The target is a DUF3617 family protein from Legionella.

Target sequence: MLLNKSKLSVLSLACAISMFTVFPSSAAPELDPCDNITGKWVGVTNSYKCTWDATAEFQKYKSTIRMDYHLKPRSKCGDEMDIIYSGTCKRAYLKIETNVLGTIFGDSIFLRDADGTEVNLQKR

Starting nanobody, numbered sequentially along the chain: DVQLVESGGGLVQPGGSLRLSCAASGRTDSVKFMGWFRQAPGKEREFIGAINWSGSSIYYALSEKGRFTISRDNSKNTLYLQMNSLRPEDTAVYYCAALEENPASKDRSGYWGQGTLVTVSS

Co-folded model of the target and the binder:
């Protein structure tokens, strides 16, 4: 899948911030964005003819992650459920299951599965 | 094609535990998940939970959270449902399914066992 476009979008935002300084990279430490993944993240996703409020809680050990994912439908189009995923996060890239890929930059995560379902998560 | 045989049902007292098994044989590339459902008399069949074929994701209906656990053995031929803190309202026929679509889609295409009865009563 084409994670480069989502990564470029996040990088473009970072580049826009640097337009206001001569040397903006010194304002942020050189950390793996995956170090910020632990905790609670929220977003909205559309799939299976339904709109879902999504909550993701991540735990990380080395590069391995567990995502406890809660989906609450906004209408009677689906059933509320909990999903437990395992995967990895390395150098800003998430790989969850064989078919879900993502990127993390700061307090934003973008995920996309093989069926084209997307979710943008914000850290809370 | 996939054949599924449930076992482990029976009579149990409230507060008790029971472990259901589902032996799977055969295969097809169309099956992506294995899961548990139940149907009480006069009610619609209810999703309990499912695990994807690789074992990397596990789905649970919120209504059963914390009491039921889904797992598979190392061969991936047997699906289990561990049920704890059982209540009379858990009385139902429990079905194993090999599903072709994600549990969130409500598409229940796939292969089904004939069910095993669980009765929770004092």
């Amino acid at each position: 899948m084409l994670l480069n476009k989502s990564k470029l979008s996040v990088l473009s935002l970072a580049c826009a911030i640097s337009m206001f300084t001569v040397f903006p990279s010194s304002a942020a430490p050189e950390l793996d964005p995956c170090d910020n993944i632990t905790g609670k993240w929220v977003g909205v996703t559309n799939s299976y003819k339904c709109t879902w409020d999504a909550t993701a809680e991540f735990q990380k050990y080395k590069s391995t992650i567990r995502m406890d994912y809660h989906l609450k439908p906004r209408s009677k189009c689906g059933d509320e459920m909990d999903i437990i995923y395992s995967g990895t996060c390395k150098r800003a890239y998430l790989k969850i299951e064989t078919n879900v890929l993502g990127t993390i930059f700061g307090d934003s995560i973008f995920l996309r599965d093989a069926d084209g379902t997307e979710v943008n998560l914000q850290k809370r | 094609d996939v054949q599924l045989v449930e076992s482990g049902g029976g009579l149990v007292q409230p507060g008790g535990s029971l472990r259901l098994s589902c032996a799977a044989s055969g295969r097809t590339d169309s099956v992506k998940f294995m899961g548990w459902f139940r149907q009480a008399p006069g009610k619609e069949r209810e999703f309990i939970g499912a695990i994807n074929w690789s074992g990397s994701s596990i789905y649970y209906a919120l209504s059963e959270k914390g009491r039921f656990t889904i797992s598979r053995d190392n061969s991936k031929n047997t699906l289990y449902l561990q049920m704890n803190s059982l209540r009379p309202e858990d009385t139902a026929v429990y079905y194993c399914a090999a599903l072709e679509e994600n549990p969130a889609s409500k598409d229940r295409s796939g292969y089904w066992g004939q069910g095993t009865l669980v009765t929770v009563s004092s």

All structures and outcomes here come from computational prediction, and none has been confirmed by experiment.

## Mutant 1: I58W

Q: What does I58W, in the nanobody's CDR2, do to the starting design?

A: Predicted affinity decreases sharply. Ile58 forms a backbone-to-backbone hydrogen bond with Ile84, in a strand of the target, whereas the mutant cannot be placed reliably. Tryptophan could make the same bond, so this contact does not explain the loss.

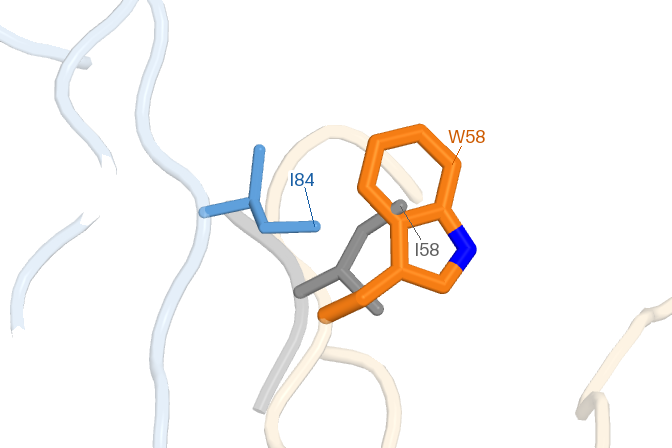
I58W beside target Ile84, with the old side chain in gray, the new one in orange and the target in blue. These views use one predicted model apiece and draw its polar contacts as dashes; the text follows the consensus of the predictions, so the two can differ.

## Mutant 2: S105I

Q: How does S105I, in CDR3, fare?

A: It is a much poorer predicted binder. Ser105 rests against Tyr48 in a target loop, and with isoleucine no dependable complex emerges. A larger, branched side chain may fit badly beside that ring.

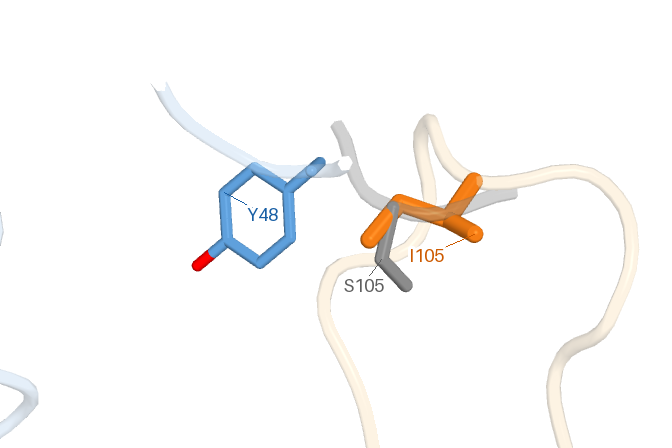
S105I overlaid on the earlier design's pose, next to target Tyr48.

## Mutant 3: S57D

Q: What happens when S57D puts an acidic residue in CDR2?

A: The mutant is far inferior by the score. Ser57 touches target Tyr85 and Glu97 and hydrogen bonds to the glutamate. Aspartate leaves the binding mode uncertain, plausibly because its negative charge repels Glu97.

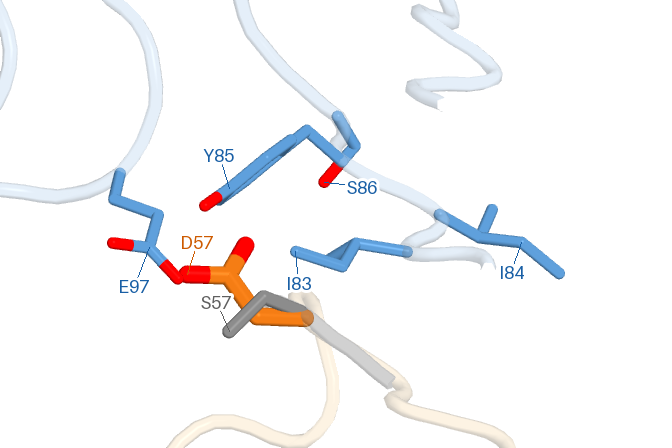
S57D overlaid on the earlier pose, with target Ile83 through Ser86 and Glu97.

## Mutant 4: Y59R

Q: What is the effect of Y59R, also in CDR2?

A: There is a large decrease in predicted affinity. Tyr59 lies against target Ile83, while the arginine mutant has no well-defined placement. A flexible, charged side chain is probably a poor substitute for a ring on this hydrophobic surface.

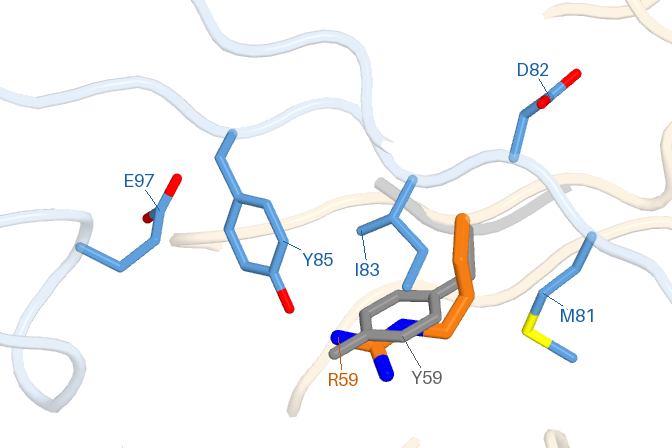
Y59R among target Met81, Asp82, Ile83, Tyr85 and Glu97.

## Mutant 5: S57H

Q: How does S57H compare with the starting design?

A: It makes a far poorer predicted binder. Serine's fit against target Tyr85 and Glu97 gives way to an unreliable model. Histidine can form hydrogen bonds too, but its ring may be too bulky to reproduce serine's geometry.

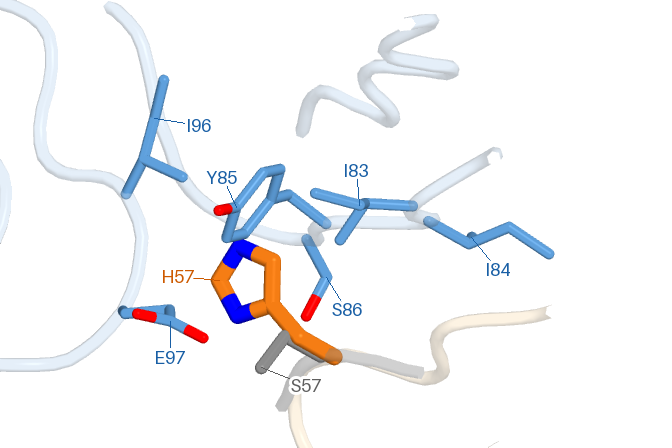
S57H overlaid on the earlier pose, with target Ile83 through Ser86, Ile96 and Glu97.

## Mutant 6: P103L

Q: What follows from P103L, in CDR3?

A: Predicted affinity decreases greatly. Pro103 only grazes target Met81, yet the mutant cannot be docked with confidence. So slight a contact hardly accounts for this; proline's rigidity may help shape the loop.

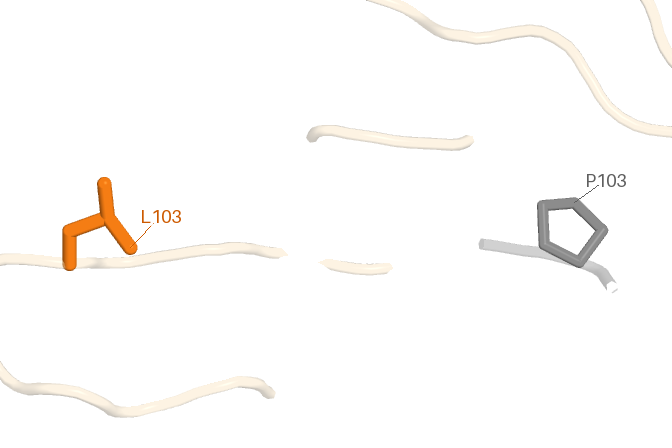
P103L overlaid on the earlier pose, with no target residue near enough to draw.

## Mutant 7: A104W

Q: Where does A104W, in CDR3, rank?

A: By the score it is far inferior, and the starting design remains the current lead. Ala104 nestles against target Tyr48 and Met81. Tryptophan yields no trustworthy arrangement, which suggests that its fused rings do not fit there.

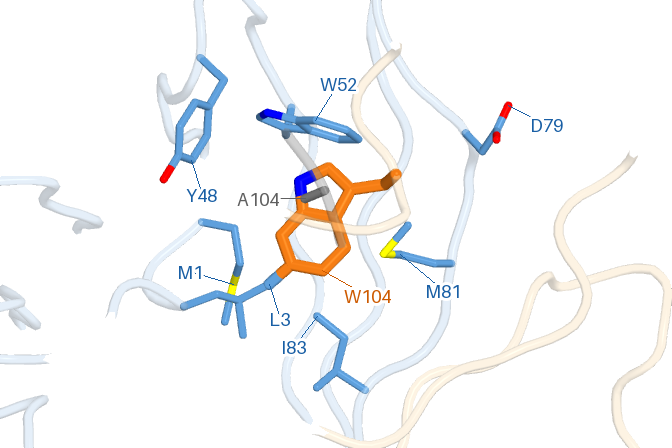
A104W with nearby target residues, including Tyr48, Trp52, Met81 and Ile83.

## Mutant 8: K106R

Q: What does K106R, exchanging one basic CDR3 residue for another, do?

A: Predicted affinity increases, and this mutant becomes the current lead. Lys106 touches target Gly78 and forms a salt bridge with Asp79. Arginine keeps both interactions and adds hydrogen bonds to the backbone of target Lys76 and Gly78. Its guanidinium group, rich in hydrogen bond donors, seems to suit this loop well enough to outweigh lost packing between binder Tyr60 and target Ile84.

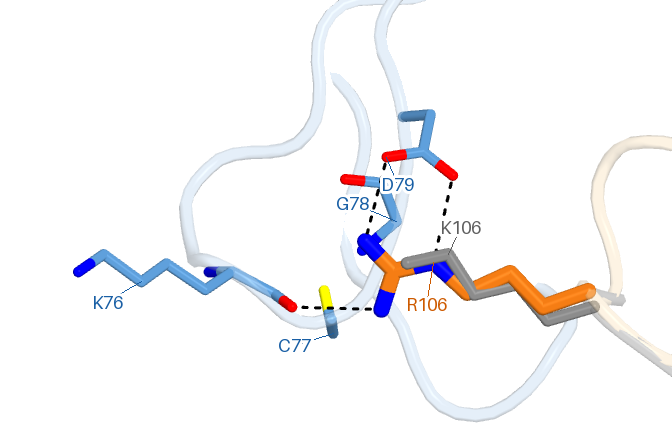
K106R beside target Lys76, Cys77, Gly78 and Asp79.

## Mutant 9: R108Y

Q: What comes of adding R108Y, in CDR3, to K106R?

A: The result is a better predicted binder, and K106R+R108Y is carried forward. Arg108 has no consistent contact with the target, and tyrosine only brushes target Asp79. The contacts leave the gain largely unexplained.

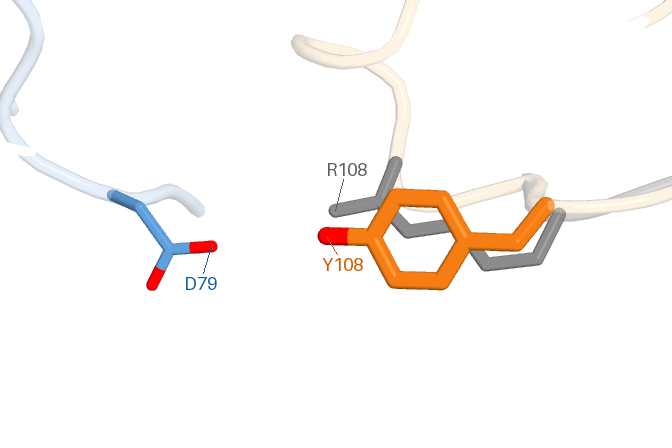
R108Y near target Asp79.

## Mutant 10: S57G

Q: How does the current lead respond when S57G removes a side chain?

A: Its predicted affinity decreases steeply. Glycine hydrogen bonds to target Glu97 through its backbone but lacks serine's packing against Tyr85 and Glu97. Binder Asn52 loses its bond to Glu97, binder Ser56 trades backbone pairing with target Ser86 for another hydrogen bond to it, and binder Leu62 leaves target Met81. A new hydrogen bond from binder Asn102 to target Tyr48 apparently cannot compensate.

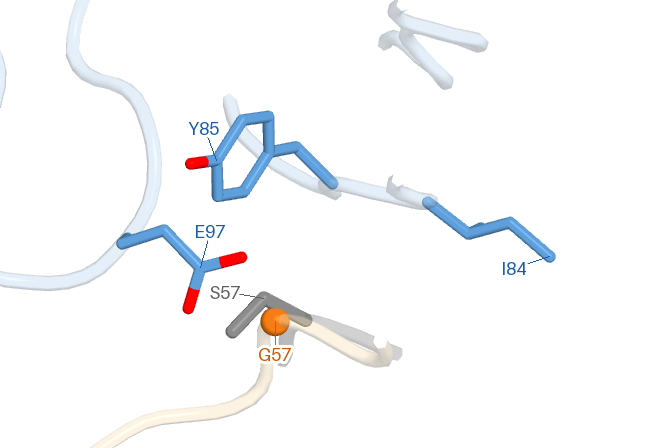
S57G with target Ile84, Tyr85 and Glu97.

## Mutant 11: A104L

Q: What does A104L do in CDR3?

A: It is superior by the score, making A104L+K106R+R108Y the current lead. Leucine retains alanine's contacts with target Tyr48 and Met81 and also reaches Trp52 and Leu71 in the target's strands. It probably fills this hydrophobic pocket more completely, although binder Leu62 loses touch with Met81.

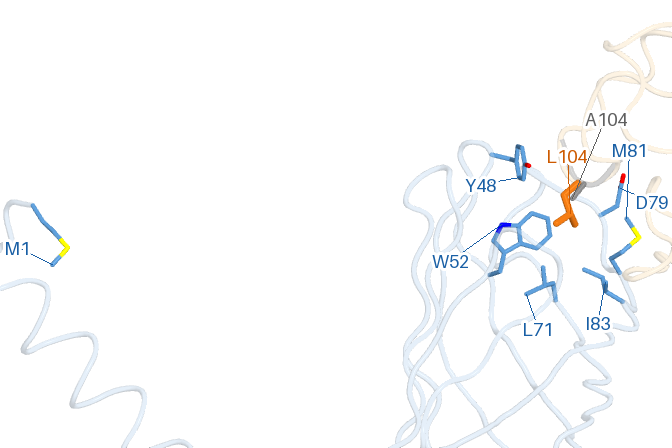
A104L among target residues including Tyr48, Trp52, Leu71 and Met81.

## Mutant 12: N102L

Q: How does N102L, in the same loop, turn out?

A: This mutant is a much poorer predicted binder. Asn102 sits against target Tyr48, and with leucine the complex is no longer modelled confidently. The side chains are similar in size, so the polar amide may matter, perhaps for the loop's conformation.

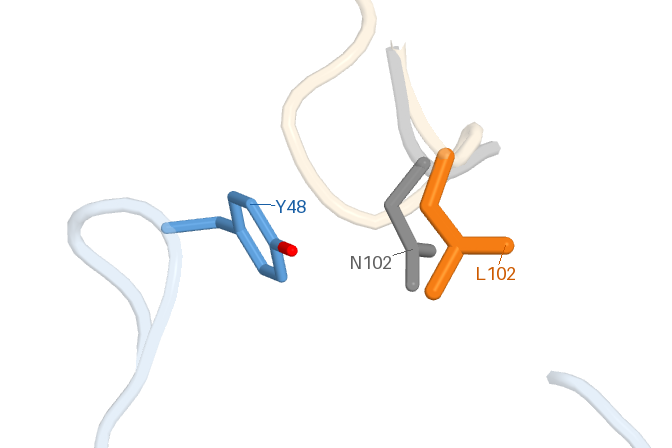
N102L overlaid on the earlier pose, beside target Tyr48.

## Mutant 13: I58W

Q: What does I58W do on the A104L+K106R+R108Y background?

A: Predicted affinity is essentially unchanged, and the mutation is not kept. Tryptophan preserves the backbone bond with target Ile84 and adds packing against it. Meanwhile, binder Tyr60 loses contact with Ile84, and binder Ser56 loses its backbone pairing with target Ser86 and its packing against Glu97. The contrast with mutant 1 suggests that the altered CDR3 makes the interface more tolerant of this mutation.

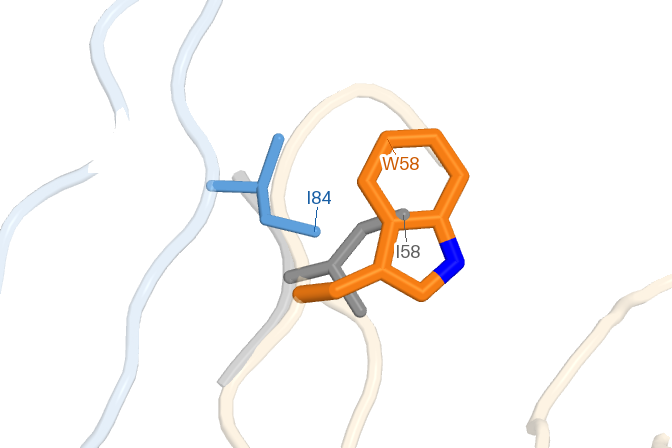
I58W in the current lead, beside target Ile84.

## Mutant 14: L104W

Q: What happens with L104W, from leucine to tryptophan?

A: A large decrease in predicted affinity follows. Leu104 fits among target Tyr48, Trp52, Leu71 and Met81, but tryptophan gives no credible binding mode. As with A104W, the side chain is probably too large.

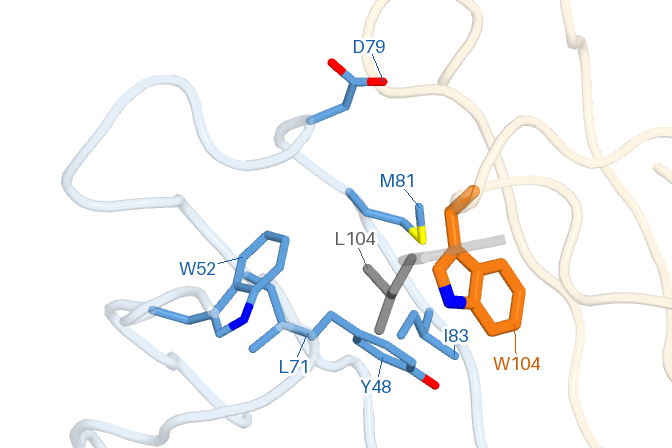
L104W with target Tyr48, Trp52, Leu71, Asp79, Met81 and Ile83.

## Mutant 15: S56A

Q: What is the effect of S56A, which removes a hydroxyl from CDR2?

A: It is about level by the score, so the current lead stays. Ser56 pairs with the backbone of target Ser86 and touches Glu97. Alanine instead hydrogen bonds to Glu97 through its backbone, as binder Ser57 now also does, while binder Leu62 loses contact with target Asp82. These gains and losses may roughly cancel.

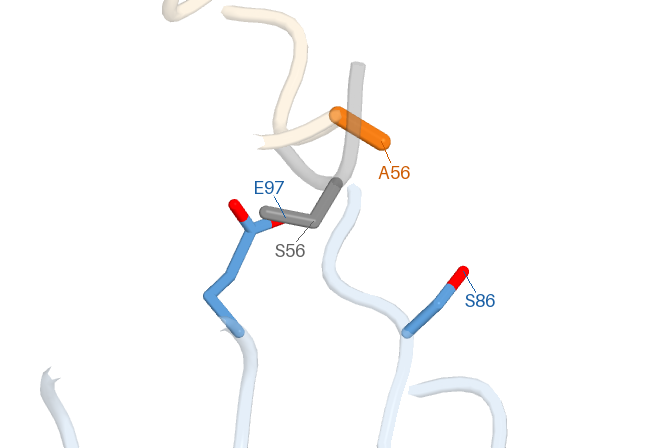
S56A with target Ser86 and Glu97.

## Mutant 16: L104F

Q: How does L104F compare with the current lead?

A: It is far inferior by the score, and leucine stays. Phenylalanine touches the same target residues, Tyr48, Trp52, Leu71 and Met81, and adds Ile83, while binder Tyr60 parts from target Ile84. That Tyr60 contact is also lost with K106R, so it is unlikely to be the whole cause. The rigid ring may strain the fit despite touching more of the pocket.

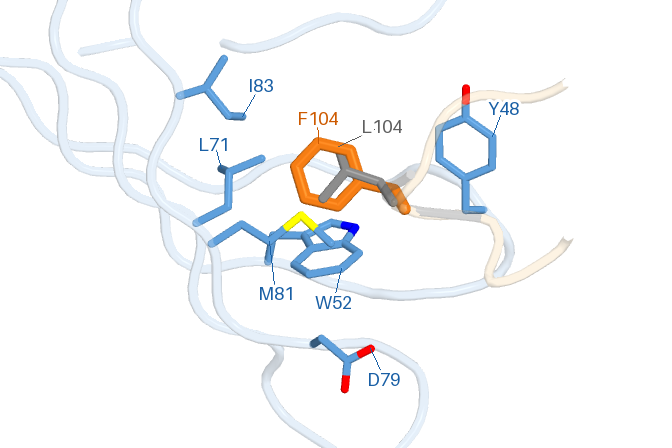
L104F with target Tyr48, Trp52, Leu71, Asp79, Met81 and Ile83.

## What the predictions favor

The best design overall is A104L+K106R+R108Y, a far better predicted binder than the start.

Its sequence: DVQLVESGGGLVQPGGSLRLSCAASGRTDSVKFMGWFRQAPGKEREFIGAINWSGSSIYYALSEKGRFTISRDNSKNTLYLQMNSLRPEDTAVYYCAALEENPLSRDYSGYWGQGTLVTVSS

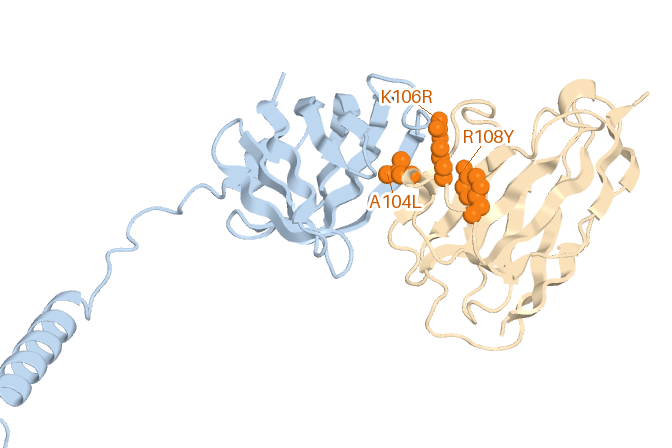
The whole final complex, with the target in pale blue, the binder in pale orange and the side chains changed from the start as orange spheres.

The predictions favor a binder that pairs its backbone with the target's strand: binder Ser56, Ile58 and Tyr60 meet target Ser86, Ile84 and Asp82, respectively. Alongside, they favor a small polar serine at 57, facing target Glu97, and tyrosine at 59, which in the best design covers target Met81 and Ile83 and hydrogen bonds to Tyr85. Binder Phe47, Asn52 and Leu62 add contacts, though their importance is untested.

In CDR3, the preference is for a medium-sized aliphatic leucine at 104, in the pocket of target Tyr48, Trp52, Leu71 and Met81, and for arginine at 106, engaging target Asp79 and the nearby backbone. Tyrosine is preferred to arginine at 108, for unclear reasons. Binder Asn102 and Ser105, both against target Tyr48, are best retained, as is binder Pro103.

The predictions disfavor tryptophan or phenylalanine at 104; aspartate, histidine or glycine at 57; arginine at 59; leucine at 102 or 103; and isoleucine at 105. S56A and I58W offer no predicted gain in the best design, and I58W is very costly in the starting one.